# Shaping a nanobody against a Roadblock/LAMTOR2 protein

The target is a Roadblock/LAMTOR2 domain-containing protein from a Euryarchaeota archaeon.

Target sequence: MMTTESMKIESVFDRIFDRAMRSQPQIQDILLGSDQGLVVAFKSTVKGKEARLAALAPVLADAGETLFGEVGLSPLGEILLLGNDGTMYLARLKSAPVFLLIAAKGQVNVGLLRMLASEIEAEASDVLRTLLR

Starting nanobody, numbered sequentially: QVQLQESGGGLVQAGGSLRLSCAASGRTSNIPEMGWYRQAPGKERELVATINIFGQTNYADSVRGRFTIARDNAKNTVYLQMNSLNPEDTAVYYCNARLADLERGETYDYWGQGTQVTVSS

Predicted complex (target, then binder):
């Protein structure tokens, strides 16, 4: 368990997010928010918005699930917001009742965001299960 | 290392309401669980309610439906809304924060000094 070798919970999330941000410098924000809109963990190049982002994630997911249901599809897997100046990725994790939100500046390969999300969940899963207990 | 500051206690008539607050300061990021316990004279301290970092709650049967626990993770603050109070709710209410040290595999608790809640007939 190299990710927990010498750490407090805060340090584990810091390492996971720092690794992701170093590997992809376009990433501006990474947030783990509960399905009740609470901040679980957050790292950003610009601070001060984590509570608002955490509150919006379940609202967006609920709207997306509703749209899927209206056309007979289920379940929602992920949401991508593709803008002129940035990209956002939002998905519910399997290991805990949380959403992962990644915001990136500019254009980013979507497959890359999915891979990063999977790696973040894998690296965080033990800590998230401990917090859930 | 973590200091808990409680507020909101006091005297209230039966049927009334109170809202307790508890702010954690010090090394306080990512507190896994916070909660409220109470101790009436001559009794052992008992659980009232807990809430974890994800917002999942647990309530004692005696308060379910009357009390609501909530937390603000950004402020490391926990709240207890107490409605429909009765004299049996009279106690000192203690804030709790449960932290984890993943390296050592241990959990440890911090406690507030307590705030008196008195419910008169």
């Amino acid at each position: 368990m190299m990710t927990t070798e010498s750490m407090k919970i805060e340090s584990v999330f810091d390492r996971i997010f720092d690794r992701a941000m170093r590997s992809q410098p376009q990433i501006q924000d990474i947030l783990l928010g509960s399905d009740q809109g609470l901040v679980v963990a957050f790292k950003s190049t610009v601070k001060g918005k984590e509570a608002r982002l955490a509150a919006l994630a379940p609202v967006l997911a609920d709207a997306g699930e509703t749209l899927f249901g209206e056309v007979g599809l289920s379940p929602l897997g992920e949401i991508l917001l593709l803008g002129n100046d940035g990209t956002m990725y939002l998905a519910r994790l399997k290991s805990a009742p949380v959403f992962l939100l990644i915001a990136a500046k500019g254009q980013v390969n979507v497959g890359l965001l999915r891979m990063l999300a999977s790696e973040i969940e894998a690296e965080a899963s033990d800590v998230l299960r401990t917090l859930l207990r | 290392q973590v200091q808990l500051q409680e507020s909101g206690g006091g005297l209230v008539q039966a049927g009334g309401s109170l809202r307790l607050s508890c702010a954690a300061s010090g090394r306080t990021s990512n507190i896994p669980e916070m909660g409220w316990y109470r101790q009436a004279p001559g009794k052992e301290r008992e659980l009232v309610a807990t809430i974890n970092i994800f917002g999942q709650t647990n309530y004692a049967d005696s308060v379910r439906g009357r009390f609501t626990i909530a937390r603000d993770n950004a402020k490391n603050t926990v709240y207890l809304q107490m409605n429909s109070l009765n004299p049996e709710d009279t106690a000192v209410y203690y804030c709790n924060a449960r932290l984890a040290d993943l390296e050592r595999g241990e959990t440890y608790d911090y406690w507030g000094q307590g705030t008196q809640v008195t419910v008169s007939s």

All structures and outcomes here come from computation, not from laboratory measurement.

## 1. Positions 32, 55 and 101

The starting nanobody, the initial reference, changes proline 32 to asparagine, glycine 55 to alanine and aspartate 101 to glycine. Pro32 rests against target Ile9 and Leu131, Gly55 grazes target Gln36 and Leu38, and Asp101 brushes target Met7.

Predicted binding is far weaker. No reliable complex emerges, so the responsible mutation is unclear.

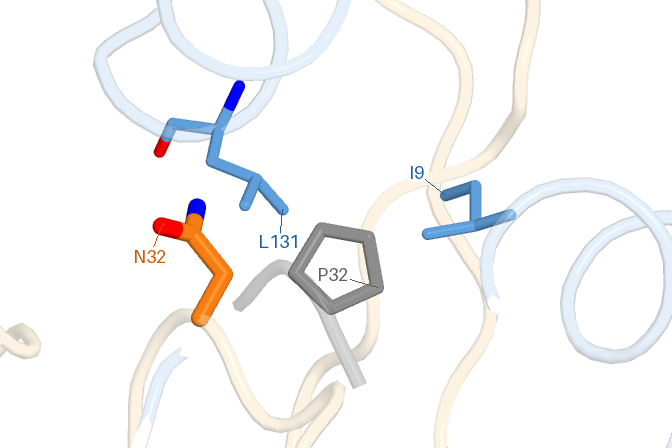
Proline 32 (gray) to asparagine (orange), with target Ile9 and Leu131 (blue). In every panel, a dashed line is a polar contact in that particular model; a bond that most other predictions lack is treated as absent in the text.

## 2. Positions 103 and 106

In CDR3, the mutations are glutamate 103 to glycine and glutamate 106 to arginine. Glu103 skims target Thr4, Ser6 and Met7; Glu106 has no steady partner.

The pair is expected to hurt greatly, and the binder's placement becomes uncertain. Such sparse contacts explain little, though loop flexibility or charge may matter.

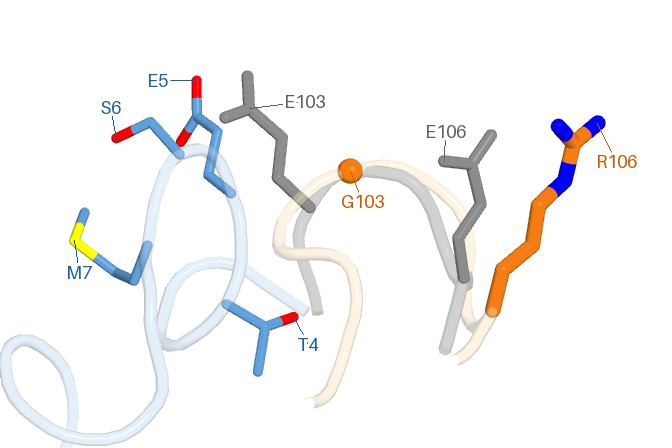
Glutamate 103 to glycine and glutamate 106 to arginine, overlaid on the reference pose with target Thr4 through Met7.

## 3. Positions 29 and 52

This variant changes serine 29 to histidine and asparagine 52 to tyrosine. Ser29 meets target Glu10, while Asn52 just reaches target Leu131 and Leu132.

The result is computed to be highly unfavorable. There is no dependable pose, but the larger rings may crowd the interface.

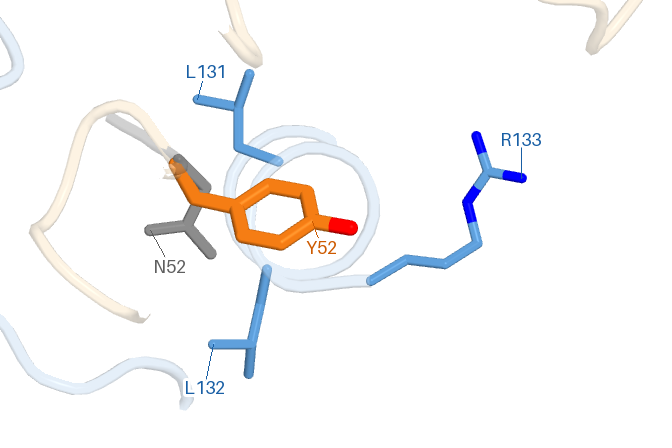
Asparagine 52 to tyrosine, overlaid on the reference pose with target Leu131 through Arg133.

## 4. Positions 27, 54 and 55

The mutations are arginine 27 to lysine, phenylalanine 54 to alanine and glycine 55 to asparagine. Arg27 lies near target Lys8, a like charge. Beside the lightly engaged Gly55, Phe54 nestles among target Val40, Ala96, Pro97, Val98, Leu128, Leu131 and Leu132, its backbone hydrogen-bonded to target Ser34.

They are predicted to diminish binding sharply, leaving no settled complex. Alanine probably cannot fill that hydrophobic pocket, although its effect is not isolated.

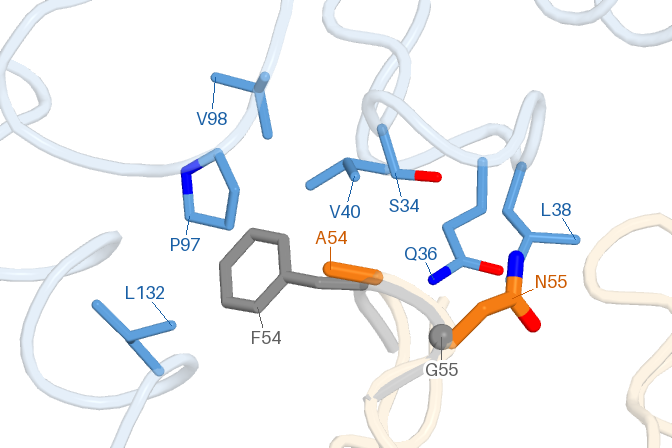
Phenylalanine 54 to alanine and glycine 55 to asparagine, overlaid on the reference pose with target Ser34, Val40 and Val98.

## 5. Positions 101 and 102

This variant changes aspartate 101 to glycine and leucine 102 to isoleucine. Asp101 grazes target Met7, and Leu102 lies against the target's helical Ile9, Val127 and Thr130.

Predicted binding is weaker, and the pose is unresolved. Glycine could loosen CDR3, or isoleucine's branching could alter its fit.

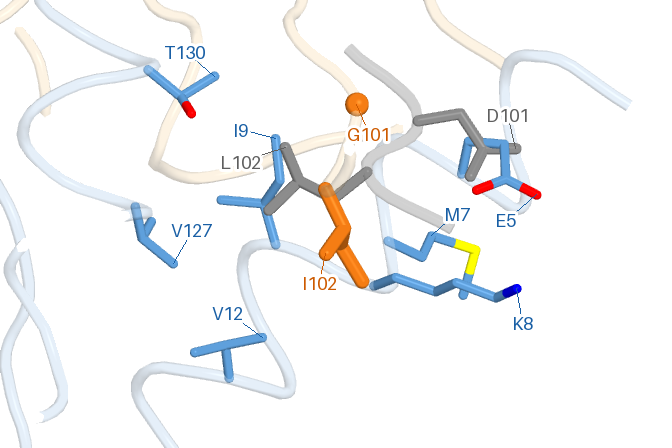
Leucine 102 to isoleucine and aspartate 101 to glycine, with target Met7, Ile9, Val127 and Thr130.

## 6. Positions 53 and 56

In CDR2, the mutations are isoleucine 53 to phenylalanine and glutamine 56 to lysine. Ile53 contacts target Val40 and Leu131; Gln56 brushes target Pro97 and Leu132.

This is computed to be very unfavorable, with no trustworthy placement. Extra bulk or charge beside the hydrophobic pocket may be responsible.

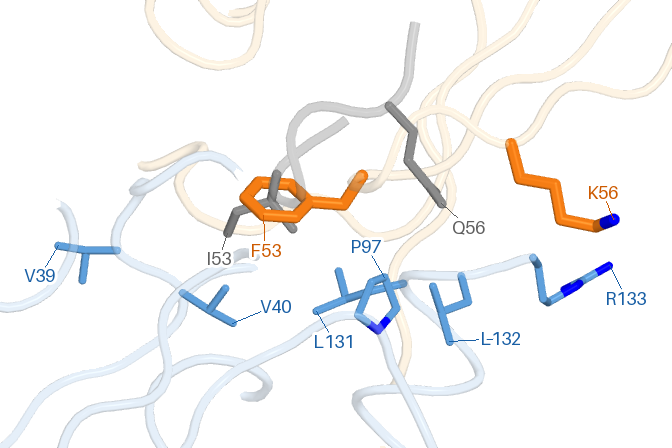
Isoleucine 53 to phenylalanine and glutamine 56 to lysine, with target Val40, Pro97, Leu131 and Leu132.

## 7. Positions 32, 53 and 102

This variant changes proline 32 to lysine, isoleucine 53 to glycine and leucine 102 to asparagine. Together, the original residues cover target Ile9, Val40, Val127, Thr130 and Leu131.

The combination is expected to hurt badly. No clear complex results, plausibly because a largely nonpolar surface loses its nonpolar partners.

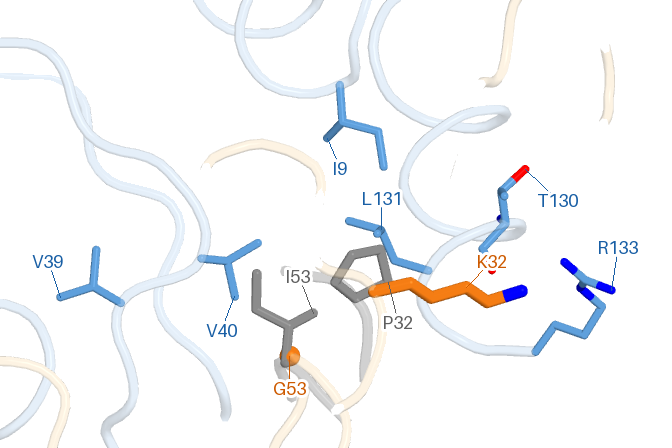
Isoleucine 53 to glycine and proline 32 to lysine, overlaid on the reference pose with target Ile9, Val40 and Leu131.

## 8. Positions 102 and 107

Here leucine 102 to isoleucine accompanies threonine 107 to aspartate. Leu102 touches target Ile9, Val127 and Thr130; Thr107 makes no lasting contact.

Predicted binding is about the same, and the reference stands. Ile102 retains packing only with target Ile9. This tolerance suggests that losing binder Asp101 is the main liability in variant 5.

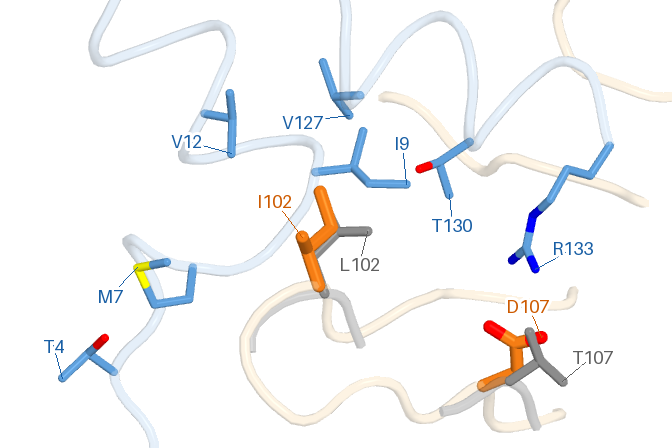
Leucine 102 to isoleucine and threonine 107 to aspartate, with target Ile9, Val127 and Thr130.

## 9. Positions 54, 102 and 108

The mutations are phenylalanine 54 to glutamine, leucine 102 to tyrosine and tyrosine 108 to glycine. Phe54 occupies the hydrophobic pocket, Leu102 meets the target's helices, and Tyr108 lacks a steady partner.

Predicted binding is much weaker, and no convincing pose remains. Polar glutamine probably suits the pocket poorly, and tyrosine may be oversized at 102.

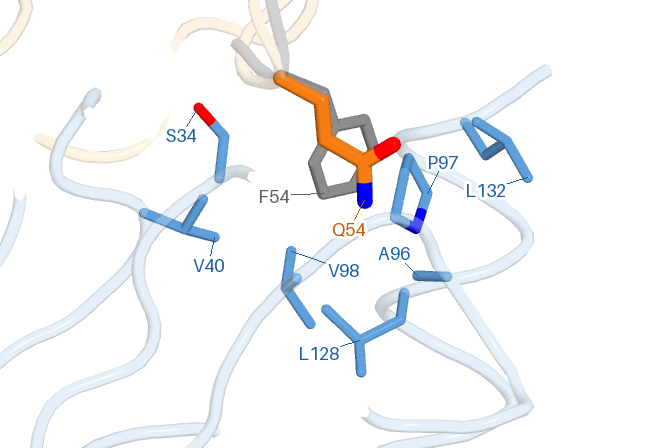
Phenylalanine 54 to glutamine, overlaid on the reference pose with target Val40, Val98, Leu128 and Leu132.

## 10. Positions 33 and 105

This variant changes glutamate 33 to glutamine and glycine 105 to leucine. Neither original residue touches the target consistently.

The pair is predicted to boost binding, and the variant becomes the reference. Leu105 lies against target Asp126 and Val127, and its backbone hydrogen-bonds to target Arg133, which binder Gln33 grazes and binder Thr107 now contacts. The pose shifts, releasing binder Asn30 from target Glu10 and Val40. Engaging the target's C-terminal region probably outweighs that loss.

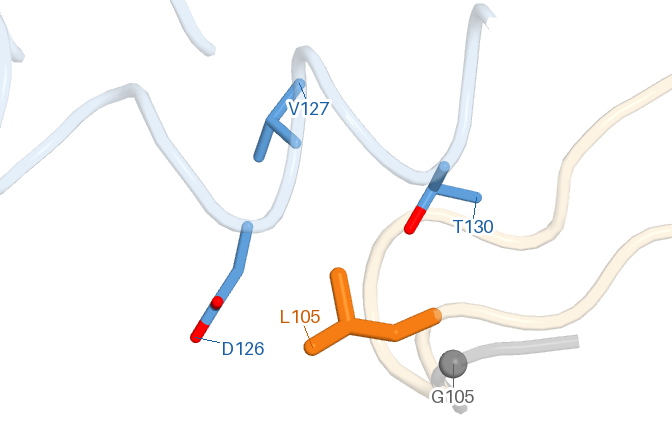
Glycine 105 to leucine with target Asp126, Val127 and Thr130, the old binder overlaid on the new pose.

## 11. Positions 53, 98 and 102

The mutations are isoleucine 53 to leucine, arginine 98 to leucine and leucine 102 to glycine. Ile53 now skims target Ile9 and Leu38, Arg98 brushes target Arg133, and Leu102 sits among target Ile9, Val12, Val127 and Thr130.

They are expected to hurt severely, leaving the pose undetermined. Removing Leu102's hydrophobic side chain is a likely contributor.

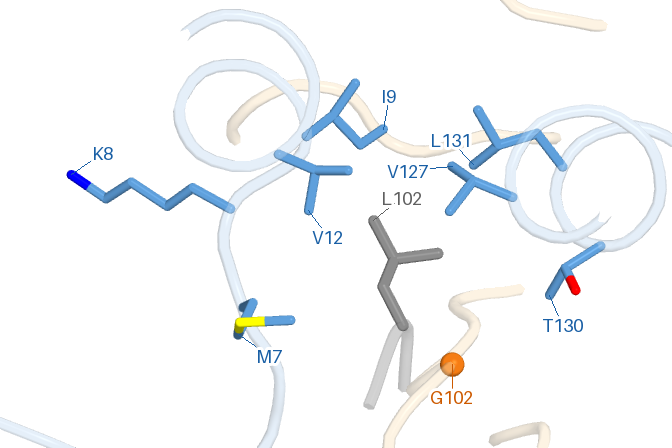
Leucine 102 to glycine, overlaid on the reference pose with target Ile9, Val12, Val127 and Thr130.

## 12. Positions 27, 32 and 56

This variant changes arginine 27 to tyrosine, proline 32 to phenylalanine and glutamine 56 to methionine. Arg27 hydrogen-bonds to target Thr3 and touches target Glu5; Pro32 meets target Leu131, and Gln56 target Pro97.

Predicted binding is far stronger, making this the reference. Tyr27 has no steady partner, Phe32 retains target Leu131, and Met56 spans target Pro97 and Leu132. Binder Asn30 gains hydrogen bonds to the target backbone at Met7 and Ile9. Both these bonds and methionine's nonpolar reach may contribute.

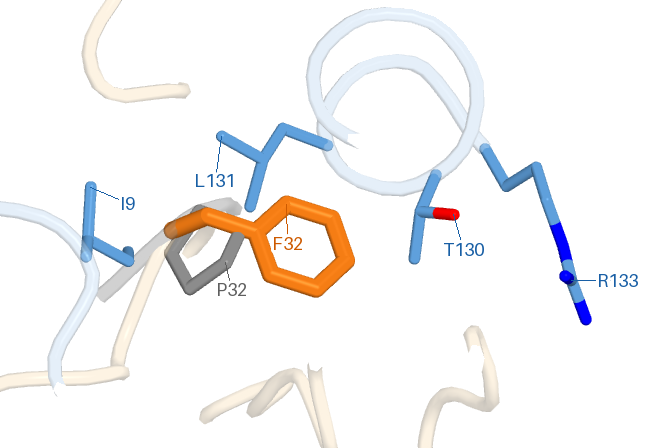
Proline 32 to phenylalanine, with target Ile9 and Leu131.

## 13. Positions 55 and 105

The mutations are glycine 55 to tyrosine and leucine 105 to isoleucine. Gly55 grazes target Gln36 and Leu38; Leu105 engages target Asp126, Val127 and Arg133.

The change is computed to be strongly unfavorable. Tyr55 only brushes target Leu38, Ile105 keeps just target Asp126, and binder Phe54 loses its backbone bond to target Ser34. Bulk at 55 may distort CDR2, while altered branching at 105 may unseat CDR3.

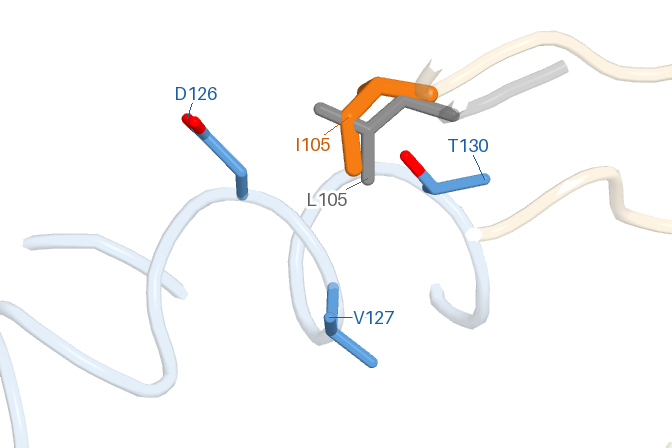
Leucine 105 to isoleucine, with target Asp126, Val127 and Thr130.

## 14. Positions 28, 30 and 103

This variant changes threonine 28 to isoleucine, asparagine 30 to glycine and glutamate 103 to aspartate. Thr28 has no steady contact, Asn30 bonds to the target backbone at Met7 and Ile9, and Glu103 touches target Met7.

These mutations are predicted to diminish binding greatly. Ile28 stays unengaged and Gly30 loses the hydrogen bonds, which Asp103's new bond to target Ser6 apparently cannot offset.

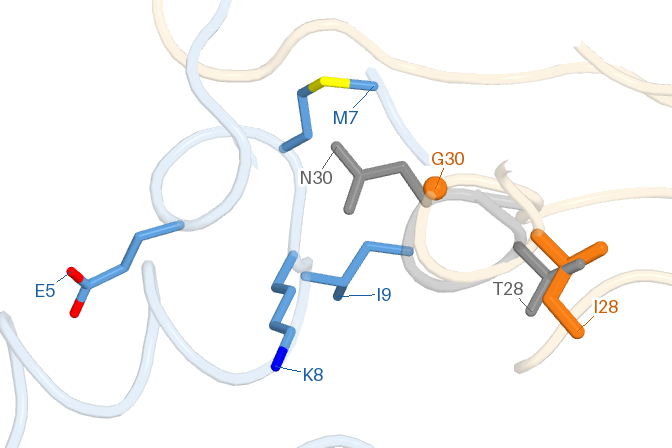
Asparagine 30 to glycine and threonine 28 to isoleucine, with target Met7, Lys8 and Ile9.

## 15. Positions 27 and 32

In CDR1, the mutations are tyrosine 27 to arginine and phenylalanine 32 to serine. Tyr27 lacks a lasting partner; Phe32 rests against target Leu131.

The pair is expected to help and is carried into the reference. Arg27 contacts target Met2 and hydrogen-bonds to the target backbone at Thr3 and Ser6, plausibly securing that N-terminal loop. Ser32 still meets target Leu131, so a ring seems unnecessary there.

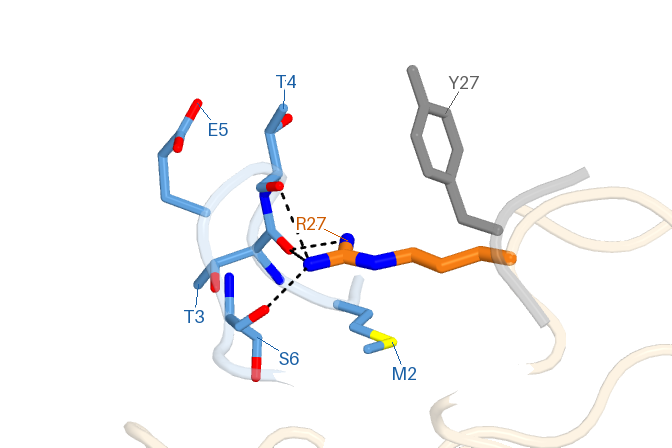
Tyrosine 27 to arginine, with target Met2 through Ser6.

## 16. Positions 56, 57 and 105

This variant changes methionine 56 to glutamine, threonine 57 to isoleucine and leucine 105 to glutamate. Met56 touches target Pro97 and Leu132, Thr57 is unengaged, and Leu105 meets target Asp126 and Arg133.

The effect is computed to be roughly neutral, so the reference stays. Gln56 loses target Leu132, and Glu105 keeps both partners despite sharing Asp126's charge. Binder Arg27 loses its N-terminal contacts, while binder Asn30 regains its bond to target Ile9, perhaps compensating.

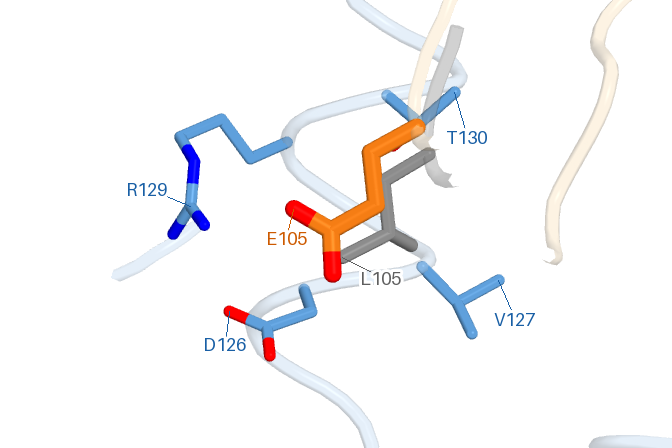
Leucine 105 to glutamate, with target Asp126, Val127, Arg129 and Thr130.

## 17. Positions 33 and 108

The mutations are glutamine 33 to tryptophan and tyrosine 108 to tryptophan. Gln33 grazes target Arg133; Tyr108 lies against target Met1 and Met2, hydrogen-bonding to Met1's backbone.

Predicted binding is weaker. Trp33 bonds to the target backbone at Leu131 and Leu132, but Trp108 keeps only target Met2, and binder Arg98 and Leu102 lose some packing. These losses may outweigh the gains.

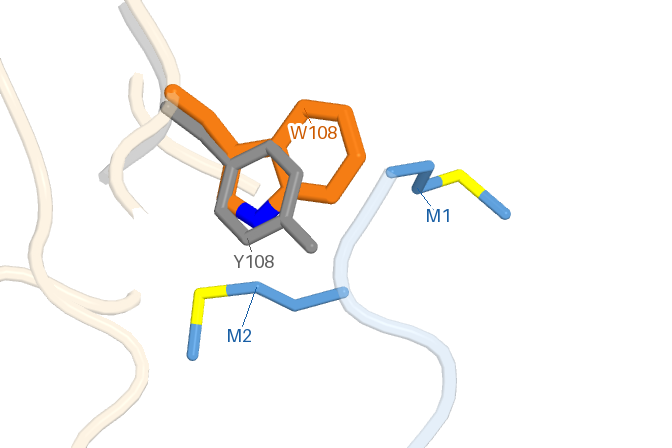
Tyrosine 108 to tryptophan, with target Met1 and Met2.

## What the predictions favor

Variant 15 is best overall, with far stronger predicted binding than the start. It carries proline 32 to serine, glutamate 33 to glutamine, glutamine 56 to methionine and glycine 105 to leucine.

Final sequence: QVQLQESGGGLVQAGGSLRLSCAASGRTSNISQMGWYRQAPGKERELVATINIFGMTNYADSVRGRFTIARDNAKNTVYLQMNSLNPEDTAVYYCNARLADLERLETYDYWGQGTQVTVSS

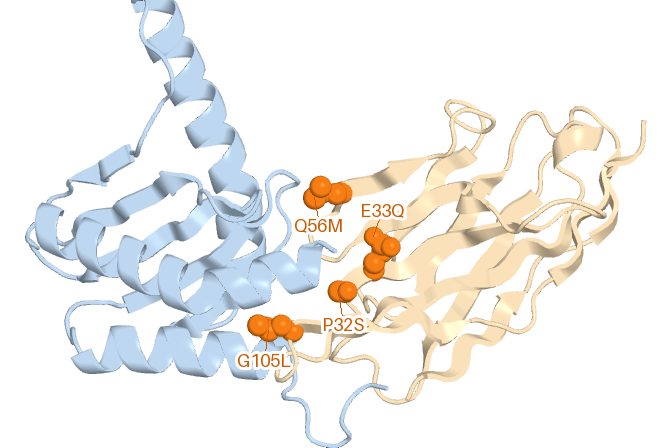
The final complex, with the target pale blue, the binder pale orange and side chains differing from the start as orange spheres.

The predictions favor a hydrophobic center on the binder: aromatic Phe54 in the pocket around target Val40, Val98 and Leu128, Ile53 beside it, and leucine or isoleucine at 102 against target Ile9. Around this center, they favor hydrogen-bonding side chains. Binder Arg27, Asn30, Asp101 and Tyr108 hold the target's N-terminal loop, while binder Arg98 and the backbone at 105 hold target Arg133.

Binder positions 32, 56 and 105 accept some variety. Although the mutations are never tested singly, the predictions disfavor small or polar residues at 54, anything replacing Gly55 among those tried, and glycine at 30, 101 or 102.